User: The target is an Hpt domain-containing protein from Flavobacteriaceae.

Target sequence: MDEVPNLDYICKLSAGNVTIKNKLINILKEEFPQDVINYHRKINNNELIEASQNVHKIKHKIMILGLVEDYNLSIKHELSLKENNIFFKEDFEIILKKISDYIIKIQE

Starting nanobody, numbered sequentially along the chain: EVQLVESGGGLVQPGGSLRLSCTTSTSLFNINIVGWYRQAPGKQRELVASITKRGRRMYADSMKGRFTISRDNARNTVFLEMNNLTTEDTAVYYCNALLQLAPFGSEEYWGQGTQVTVSS

Computed backbone of the complex, before any changes:
């Protein structure tokens, strides 16, 4: 059973300040979908080195959502893409979907 | 310093089976991901299988269900069980570990490799 995304780290970063917490959540909601679109564009064009840069950016959002195992898998995916290897691609898609589904729920 | 020691390689006939072991000098709880890689002469090293600390298993498509990765936390050992081997599986097999050094600091470590030779 996989880890579930959560806001514990964002709450810690905001130190109980609701305005800061909501700002961090809004940045996540705005940036993550675009990060995924950019990543898929690079993957679909077989630009794997550039895709690794997108993974690098995405993994920090994975970290902020408290997904430790997924973060480490993303490190391996980034390294593999730099070697033109897509071994972790399908597992990374599962991570992206999990976060996308989560972000929709926290709107309310 | 963390040591990774592979064992279980050797000569096997086509259709045979081998079980590789990777024993770590640290608790497997300190290791986020263990991977088995292989490198045949004249080819690039390729990832064969990986297993995470929580037990999530991942395999290269080309293994076609012939390989199984597992971990034994009590013995600090990760296994690669290889079945129905062919000459195309001949390679040096390397263990790789992504070690957790800090809350968000990880570093890769490599073993020295173990030779697997599939020949009649």
């Amino acid at each position: 059973m996989d880890e579930v995304p959560n806001l514990d780290y964002i709450c810690k970063l905001s130190a109980g300040n609701v305005t800061i917490k909501n700002k961090l959540i809004n940045i996540l909601k705005e940036e993550f979908p675009q990060d995924v679109i950019n990543y898929h564009r690079k993957i679909n064009n077989n630009e794997l080195i550039e895709a690794s840069q997108n993974v690098h950016k995405i993994k920090h959002k994975i970290m902020i959502l408290g997904l430790v195992e997924d973060y480490n898998l993303s490190i391996k995916h980034e390294l593999s893409l730099k070697e033109n290897n897509i071994f972790f691609k399908e597992d990374f898609e599962i991570i992206l979907k999990k976060i996308s589904d989560y972000i929709i729920k926290i709107q309310e | 310093e963390v040591q990774l020691v592979e064992s279980g390689g050797g000569l096997v006939q086509p259709g045979g089976s081998l079980r590789l072991s990777c024993t770590t000098s640290t608790s497997l709880f300190n290791i986020n991901i263990v991977g088995w890689y292989r490198q045949a002469p004249g080819k690039q090293r390729e990832l064969v299988a990986s297993i995470t600390k929580r037990g999530r298993r991942m395999y290269a498509d080309s293994m076609k269900g012939r390989f199984t990765i597992s971990r034994d936390n009590a013995r600090n050992t990760v296994f690669l069980e290889m079945n129905n081997l062919t000459t195309e599986d001949t390679a040096v097999y390397y263990c790789n570990a992504l070690l957790q050094l800090a809350p968000f600091g990880s570093e890769e470590y490599w073993g020295q490799g173990t030779q697997v030779t599939v020949s009649s």

Every structure and binding outcome here is predicted from a model of the interface, not measured.

Does mutating the binder's serine 50 to phenylalanine make it stick better to the target?

Advisor: Yes, predicted binding improves, and this mutant becomes the best design so far. In CDR2, Ser50 touches only the target's Phe88, whereas the ring also reaches Lys76 and Phe87. The binder's Leu47 gains contact with the target's Asn85. Aromatic packing may help, though contacts alone cannot establish the cause.

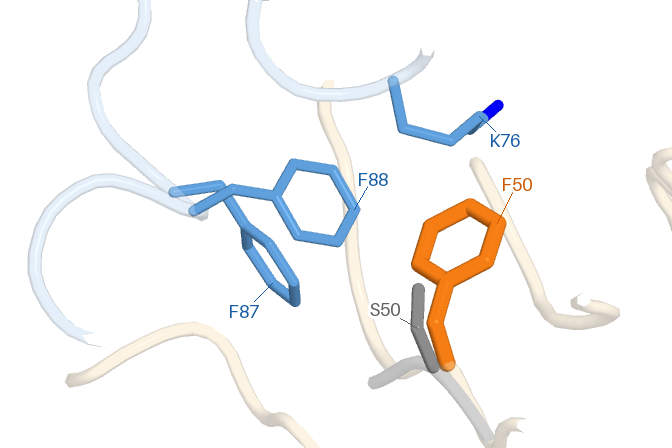
Serine 50 to phenylalanine, with the old side chain gray, the new one orange and the target's Lys76, Phe87 and Phe88 blue. The close-ups each come from a single predicted structure, whose polar contacts are dashed; a bond that most other predictions lack is treated as absent in the text.

User: Does arginine 54 to serine bring stronger binding than the best design so far?

Advisor: No, predicted binding is comparable, so Arg54 stays. This CDR2 arginine touches the target's Glu3 and Glu69 and hydrogen-bonds to Met1's backbone. Serine loses that reach, but keeps a backbone hydrogen bond to Glu69 and adds another bond to it, which may compensate.

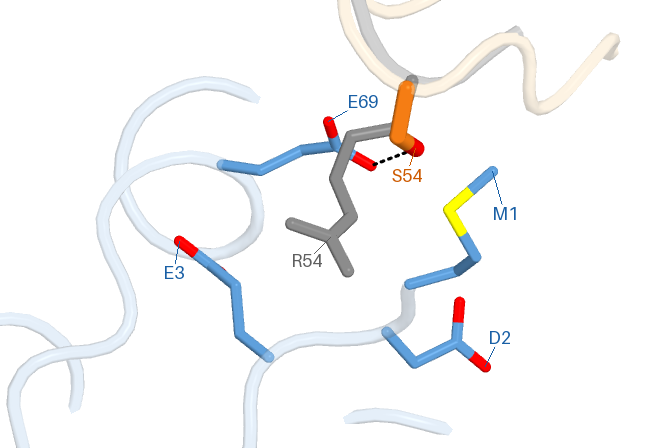
Arginine 54 to serine, with the target's Met1, Asp2, Glu3 and Glu69.

User: With phenylalanine 50 to tyrosine, is binding increased, decreased or unchanged?

Advisor: Decreased, in the prediction, so Phe50 stays. Tyrosine still meets the target's Phe88, but trades Lys76 and Phe87 for Leu73 and a hydrogen bond to Asp91. The binder's Ile33, Leu47 and Arg54 also lose contacts. Accommodating the hydroxyl may shift the ring and disturb its neighbors.

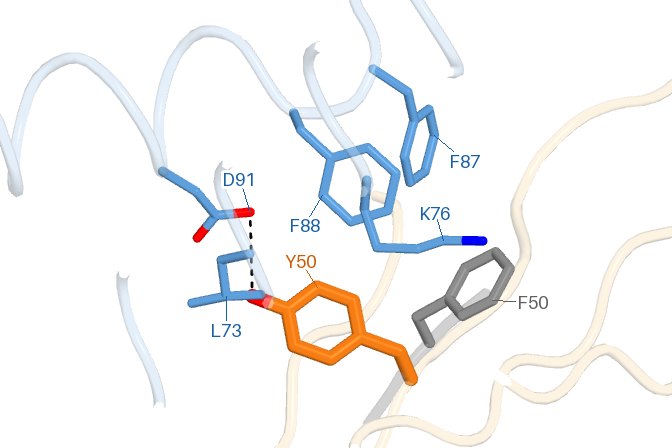
Phenylalanine 50 to tyrosine, with the target's Leu73, Lys76, Phe87, Phe88 and Asp91.

User: Does tyrosine 59 to phenylalanine help the binder hold on?

Advisor: No, modeled binding stays roughly where it was, and the mutation is not kept. Either ring at this CDR2 position only grazes the target's Phe87, so the hydroxyl seems to contribute little.

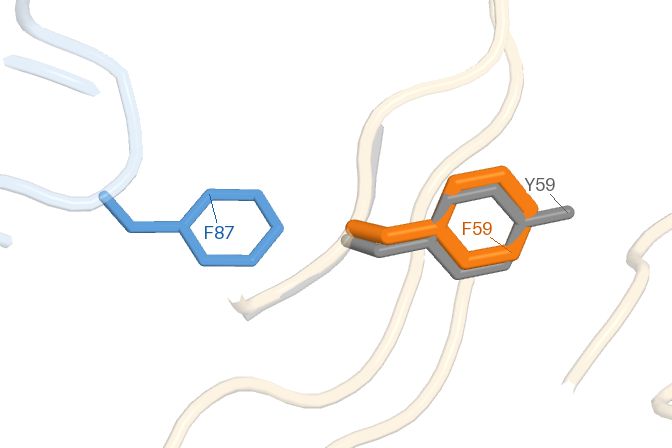
Tyrosine 59 to phenylalanine, with the target's Phe87.

User: Does asparagine 96 to glycine strengthen binding?

Advisor: No, predicted binding weakens sharply, and the mutant is dropped. Asn96, at the base of CDR3, hydrogen-bonds to the target's Lys76. Glycine removes that amide and may loosen the loop, but the mutant has no reliable modeled arrangement, so the cause is uncertain.

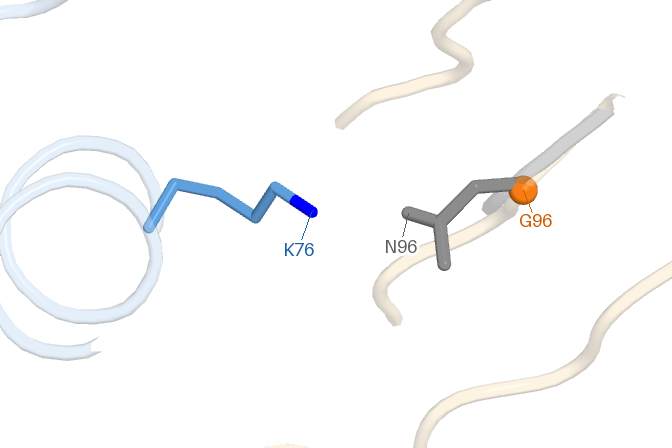
Asparagine 96 to glycine, overlaid on the earlier design's pose, with the target's Lys76.

User: How would you classify asparagine 96 to glycine combined with phenylalanine 104 to tyrosine?

Advisor: Predicted binding is greatly decreased, and neither mutation is kept. In the best design so far, CDR3's Phe104 rests against the target's Met63, Val68 and Tyr71. The mutant cannot be placed with confidence, but that also happens with Gly96 alone, so it says little about tyrosine.

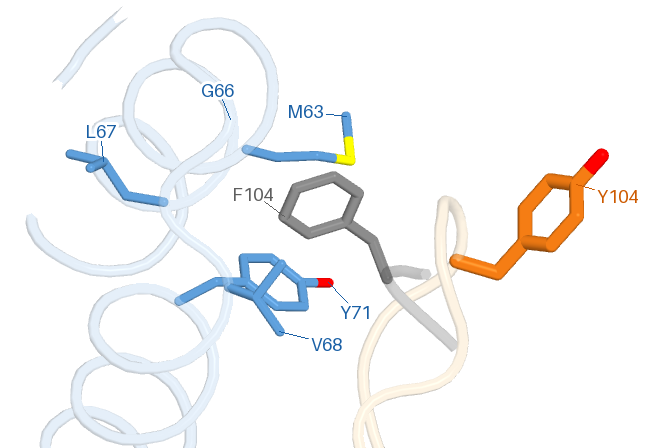
Phenylalanine 104 to tyrosine, overlaid on the earlier design's pose, with the target's Met63, Gly66, Leu67, Val68 and Tyr71.

User: Does glycine 105 to glutamate make the binder stick better?

Advisor: Yes, predicted binding improves, making this the best design so far. Gly105 in CDR3 has no lasting contact, and glutamate only brushes the target's Tyr71. However, the binder's Gln100 gains a hydrogen bond to the target's Asn72 as Asn32 loses one, Phe104 reaches His60, and Glu108 meets Leu79. Replacing flexible glycine may settle the loop into a better fit.

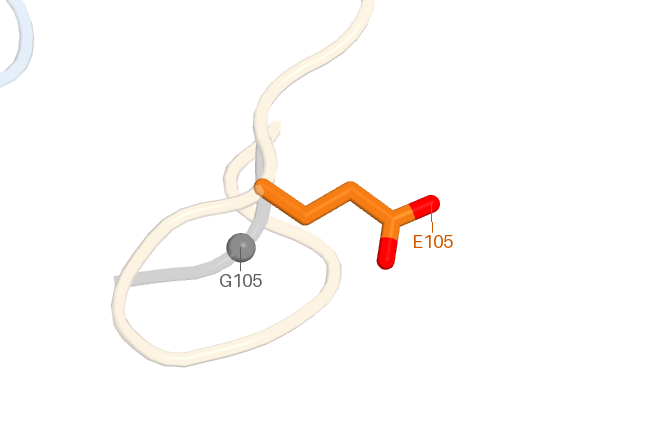
Glycine 105 to glutamate, with no target residue near enough to draw.

User: Does alanine 102 to arginine give stronger binding than that?

Advisor: No, predicted binding is similar, so Ala102 stays. Neither side chain at this CDR3 position touches the target consistently, and the added charge apparently finds no partner.

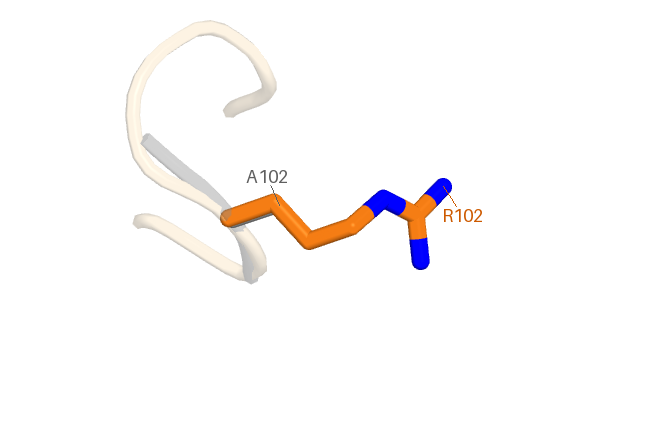
Alanine 102 to arginine, with no target residue in drawing range.

User: Is binding increased, decreased or unchanged by glutamate 105 to aspartate?

Advisor: Essentially unchanged in the model, and Glu105 is retained. The shorter acid also just brushes the target's Tyr71, although the binder's Phe104 loses its backbone hydrogen bond to that residue. This fits an effect on loop shape that does not depend on side-chain length.

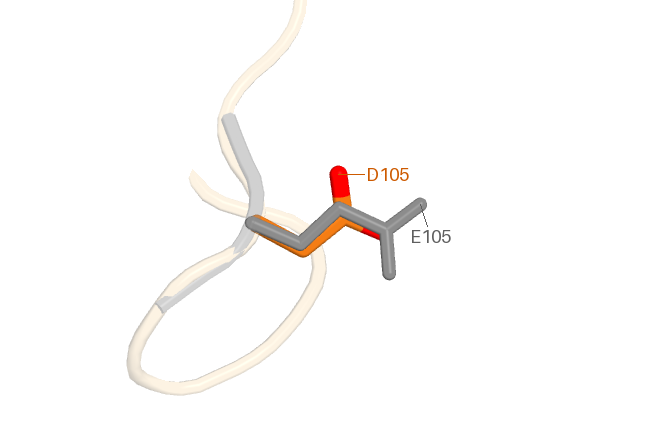
Glutamate 105 to aspartate, with no target residue close enough to show.

User: Does methionine 58 to leucine improve the binder's grip?

Advisor: No, predicted binding worsens, so Met58 stays. This CDR2 residue lies against the target's Leu73, Phe87, Phe88 and Asp91, and leucine loses Leu73. Farther away, the binder's Phe104 slips from the target's Tyr9 and His60 toward Gly66 and Leu67. A branched side chain may lack the necessary reach.

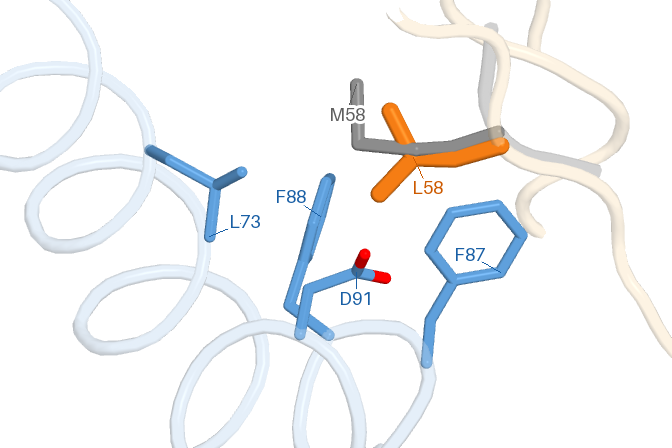
Methionine 58 to leucine, with the target's Leu73, Phe87, Phe88 and Asp91.

User: Do isoleucine 33 to leucine and proline 103 to glycine together strengthen binding?

Advisor: No, predicted binding is much weaker, and both are discarded. In CDR1, Ile33 sits against the target's Asn72 and Leu73, while leucine meets Lys76 and Phe88 instead. In CDR3, glycine loses proline's faint contacts with the target's Tyr9, Met63 and Tyr71. Altered packing or a floppier loop could be responsible, and the pair cannot separate them.

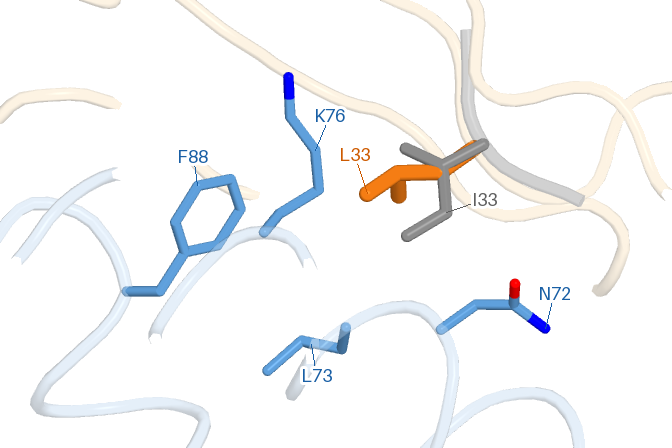
Isoleucine 33 to leucine, with the target's Asn72, Leu73, Lys76 and Phe88.

User: How would you classify phenylalanine 50 to methionine with arginine 54 to isoleucine?

Advisor: Predicted binding is decreased, so neither is kept. Met50 retains the target's Lys76 but loses Phe87 and Phe88. Ile54 touches only the target's Glu69, without arginine's hydrogen bonds, and a hydrophobic group may suit that acidic spot poorly. Neither mutation can be singled out.

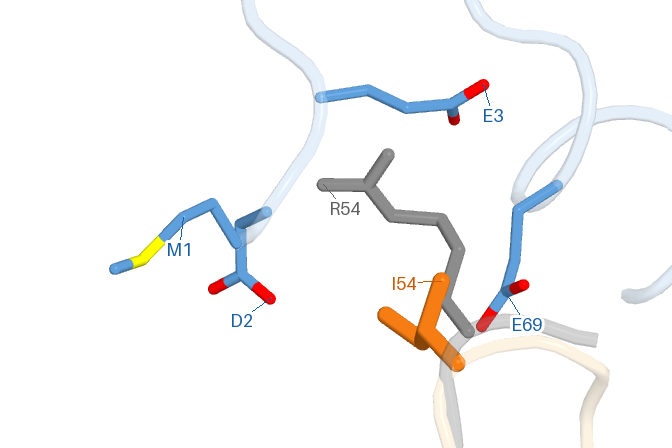
Arginine 54 to isoleucine, with the target's Met1, Asp2, Glu3 and Glu69.

User: Does methionine 58 to valine make the binder stick better?

Advisor: No, modeled binding is worse, and Met58 remains. Like leucine, valine keeps the target's Phe87, Phe88 and Asp91 but misses Leu73. The binder's Gln100 and Phe104 also lose the target's Asn72 and Tyr9, respectively. Both substitutions suggest that methionine's long, flexible chain fits best.

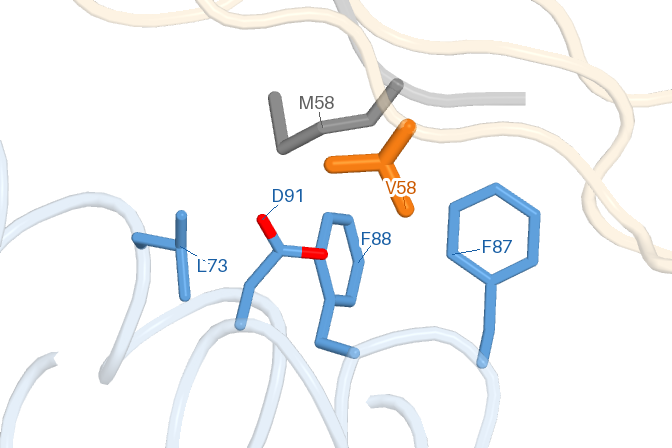
Methionine 58 to valine, with the target's Leu73, Phe87, Phe88 and Asp91.

User: Do asparagine 32 to leucine and phenylalanine 104 to isoleucine bring stronger binding?

Advisor: No, predicted binding falls steeply, and both are dropped. Leu32 in CDR1 still touches the target's Asn72. Ile104 keeps the target's Met63 but loses Tyr9, His60, Ile64 and the backbone hydrogen bond to Tyr71. The binder's Gln100 and Ser106 stop bonding to the target's Asn72. Losing the broad ring is a plausible cause, but Leu32 may contribute.

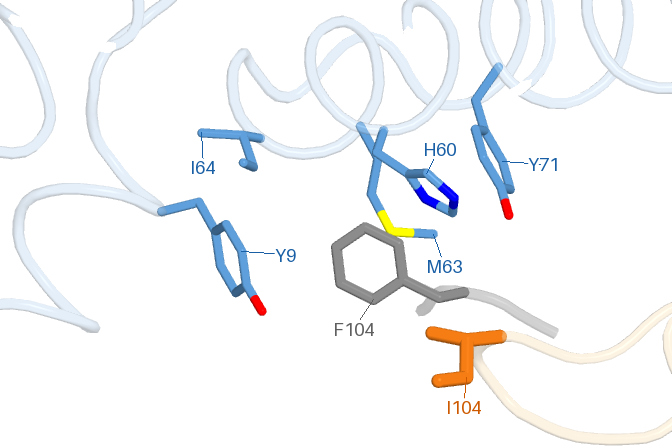
Phenylalanine 104 to isoleucine, with the target's Tyr9, His60, Met63, Ile64 and Tyr71.

User: With arginine 56 to histidine, is binding increased, decreased or unchanged?

Advisor: About unchanged, as predicted, so Arg56 stays. Its salt bridge from CDR2 to the target's Asp91 becomes a hydrogen bond, suggesting that a polar partner is enough here.

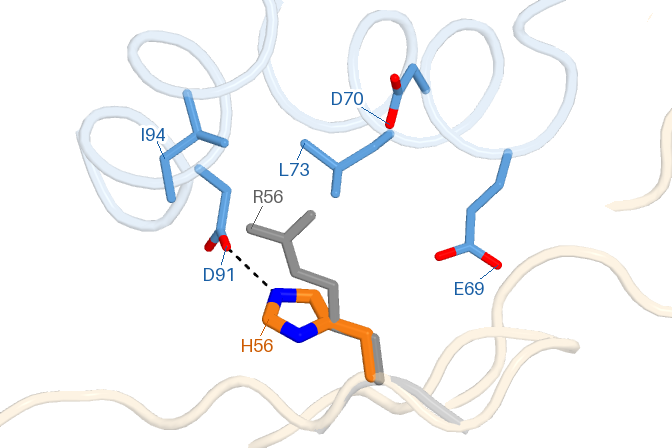
Arginine 56 to histidine, with the target's Glu69, Asp70, Leu73, Asp91 and Ile94.

User: Do leucine 99 to lysine and proline 103 to arginine help the binder hold on?

Advisor: Yes, predicted binding improves, and this becomes the best design so far. Both lie in CDR3, where position 99 makes no persistent contact before or after. While proline only skims the target, Arg103 lies against the target's Tyr9 and Met63 and hydrogen-bonds to Met63's backbone. Its length and polar tip could explain the gain, though neither mutation is tested alone.

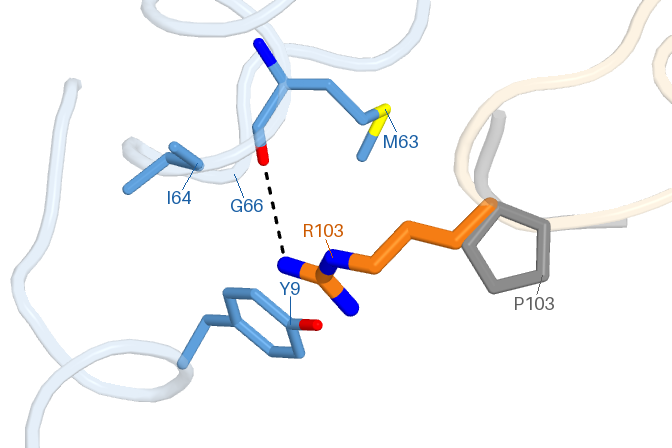
Proline 103 to arginine, with the target's Tyr9, Met63, Ile64 and Gly66.

User: Does isoleucine 33 to histidine give stronger binding than that?

Advisor: No, predicted binding is far weaker, so Ile33 stays. A polar ring may fit badly where isoleucine nestles against the target's Asn72 and Leu73. The model finds no dependable placement for the mutant, so this remains an inference.

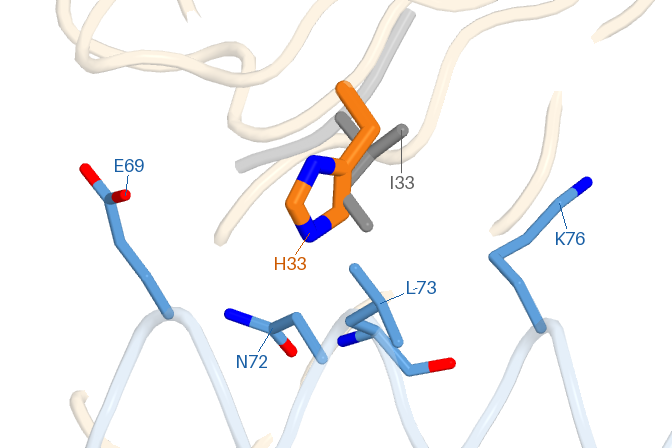
Isoleucine 33 to histidine, with the target's Glu69, Asn72, Leu73 and Lys76.

User: How would you classify tyrosine 59 to serine?

Advisor: Predicted binding is effectively unchanged, and Tyr59 is retained. Serine grazes the target's Phe87 just as tyrosine does, so even the ring seems dispensable at this peripheral position.

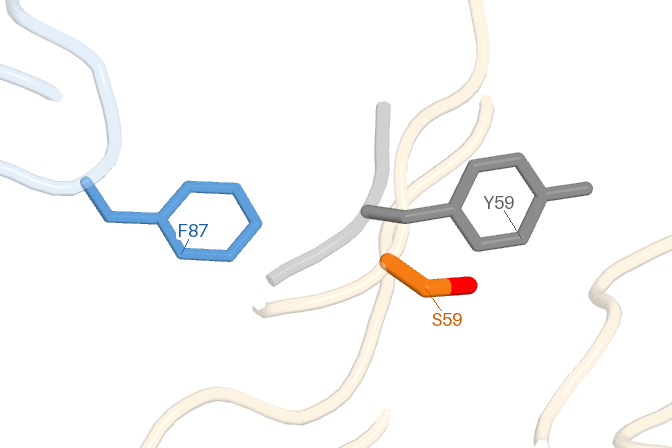
Tyrosine 59 to serine, with the target's Phe87.

User: Does phenylalanine 50 to glycine make the binder stick better?

Advisor: No, predicted binding stays roughly level, and Phe50 is kept. Glycine gives up the target's Lys76, Phe87 and Phe88, and the binder's Leu47 loses the target's Asn85. The contacts do not explain why this costs so little. Phenylalanine outperforms serine in the starting design, yet its ring does not appear essential in this one.

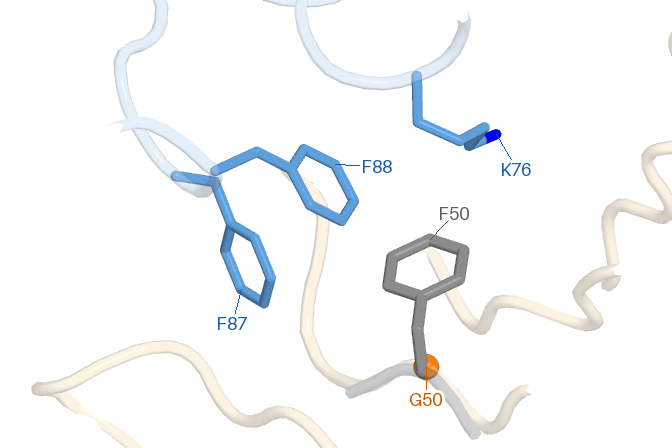
Phenylalanine 50 to glycine, with the target's Lys76, Phe87 and Phe88.

User: Which design is best overall, and what does this target want from a binder?

Advisor: The best carries serine 50 to phenylalanine, leucine 99 to lysine, proline 103 to arginine and glycine 105 to glutamate. Its predicted binding is far better than the start's, and its interface is modeled with confidence.

Final sequence: EVQLVESGGGLVQPGGSLRLSCTTSTSLFNINIVGWYRQAPGKQRELVAFITKRGRRMYADSMKGRFTISRDNARNTVFLEMNNLTTEDTAVYYCNALKQLARFESEEYWGQGTQVTVSS

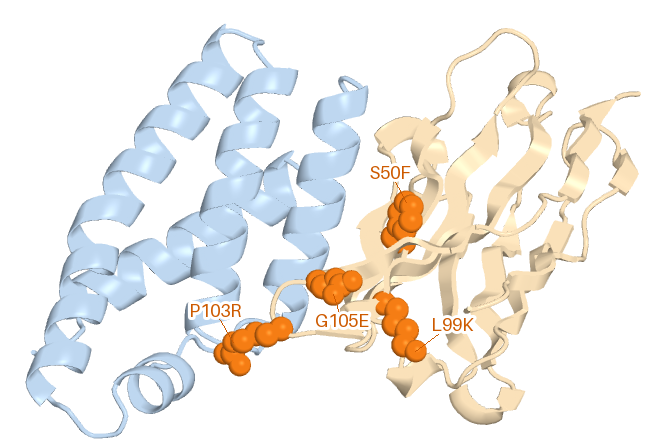
The final complex, with the target pale blue, the binder pale orange and side chains that differ from the start as orange spheres.

The predictions favor hydrophobic side chains of particular shapes: Ile33 against the target's Asn72 and Leu73, and unbranched Met58 spanning its Leu73, Phe87 and Phe88. They also favor Phe50 over serine or tyrosine, although glycine is tolerated.

Around these sit polar partners. The binder's Tyr37, Asn96 and Glu108 engage the target's Lys76, while its Gln100 and Ser106 bond to the target's Asn72. Of these, only Asn96 is mutated, and the predictions favor keeping it. Binder positions 54 and 56 accept other polar residues beside the target's Glu69 and Asp91, and positions 59 and 102 appear permissive.

In CDR3, the favored arrangement has an acidic residue at 105, with Arg103 and aromatic Phe104 covering the target's Tyr9 and Met63, though the evidence for those two comes from paired mutations. The predictions favor avoiding glycine at 96, histidine at 33, tyrosine at 50, and leucine or valine at 58.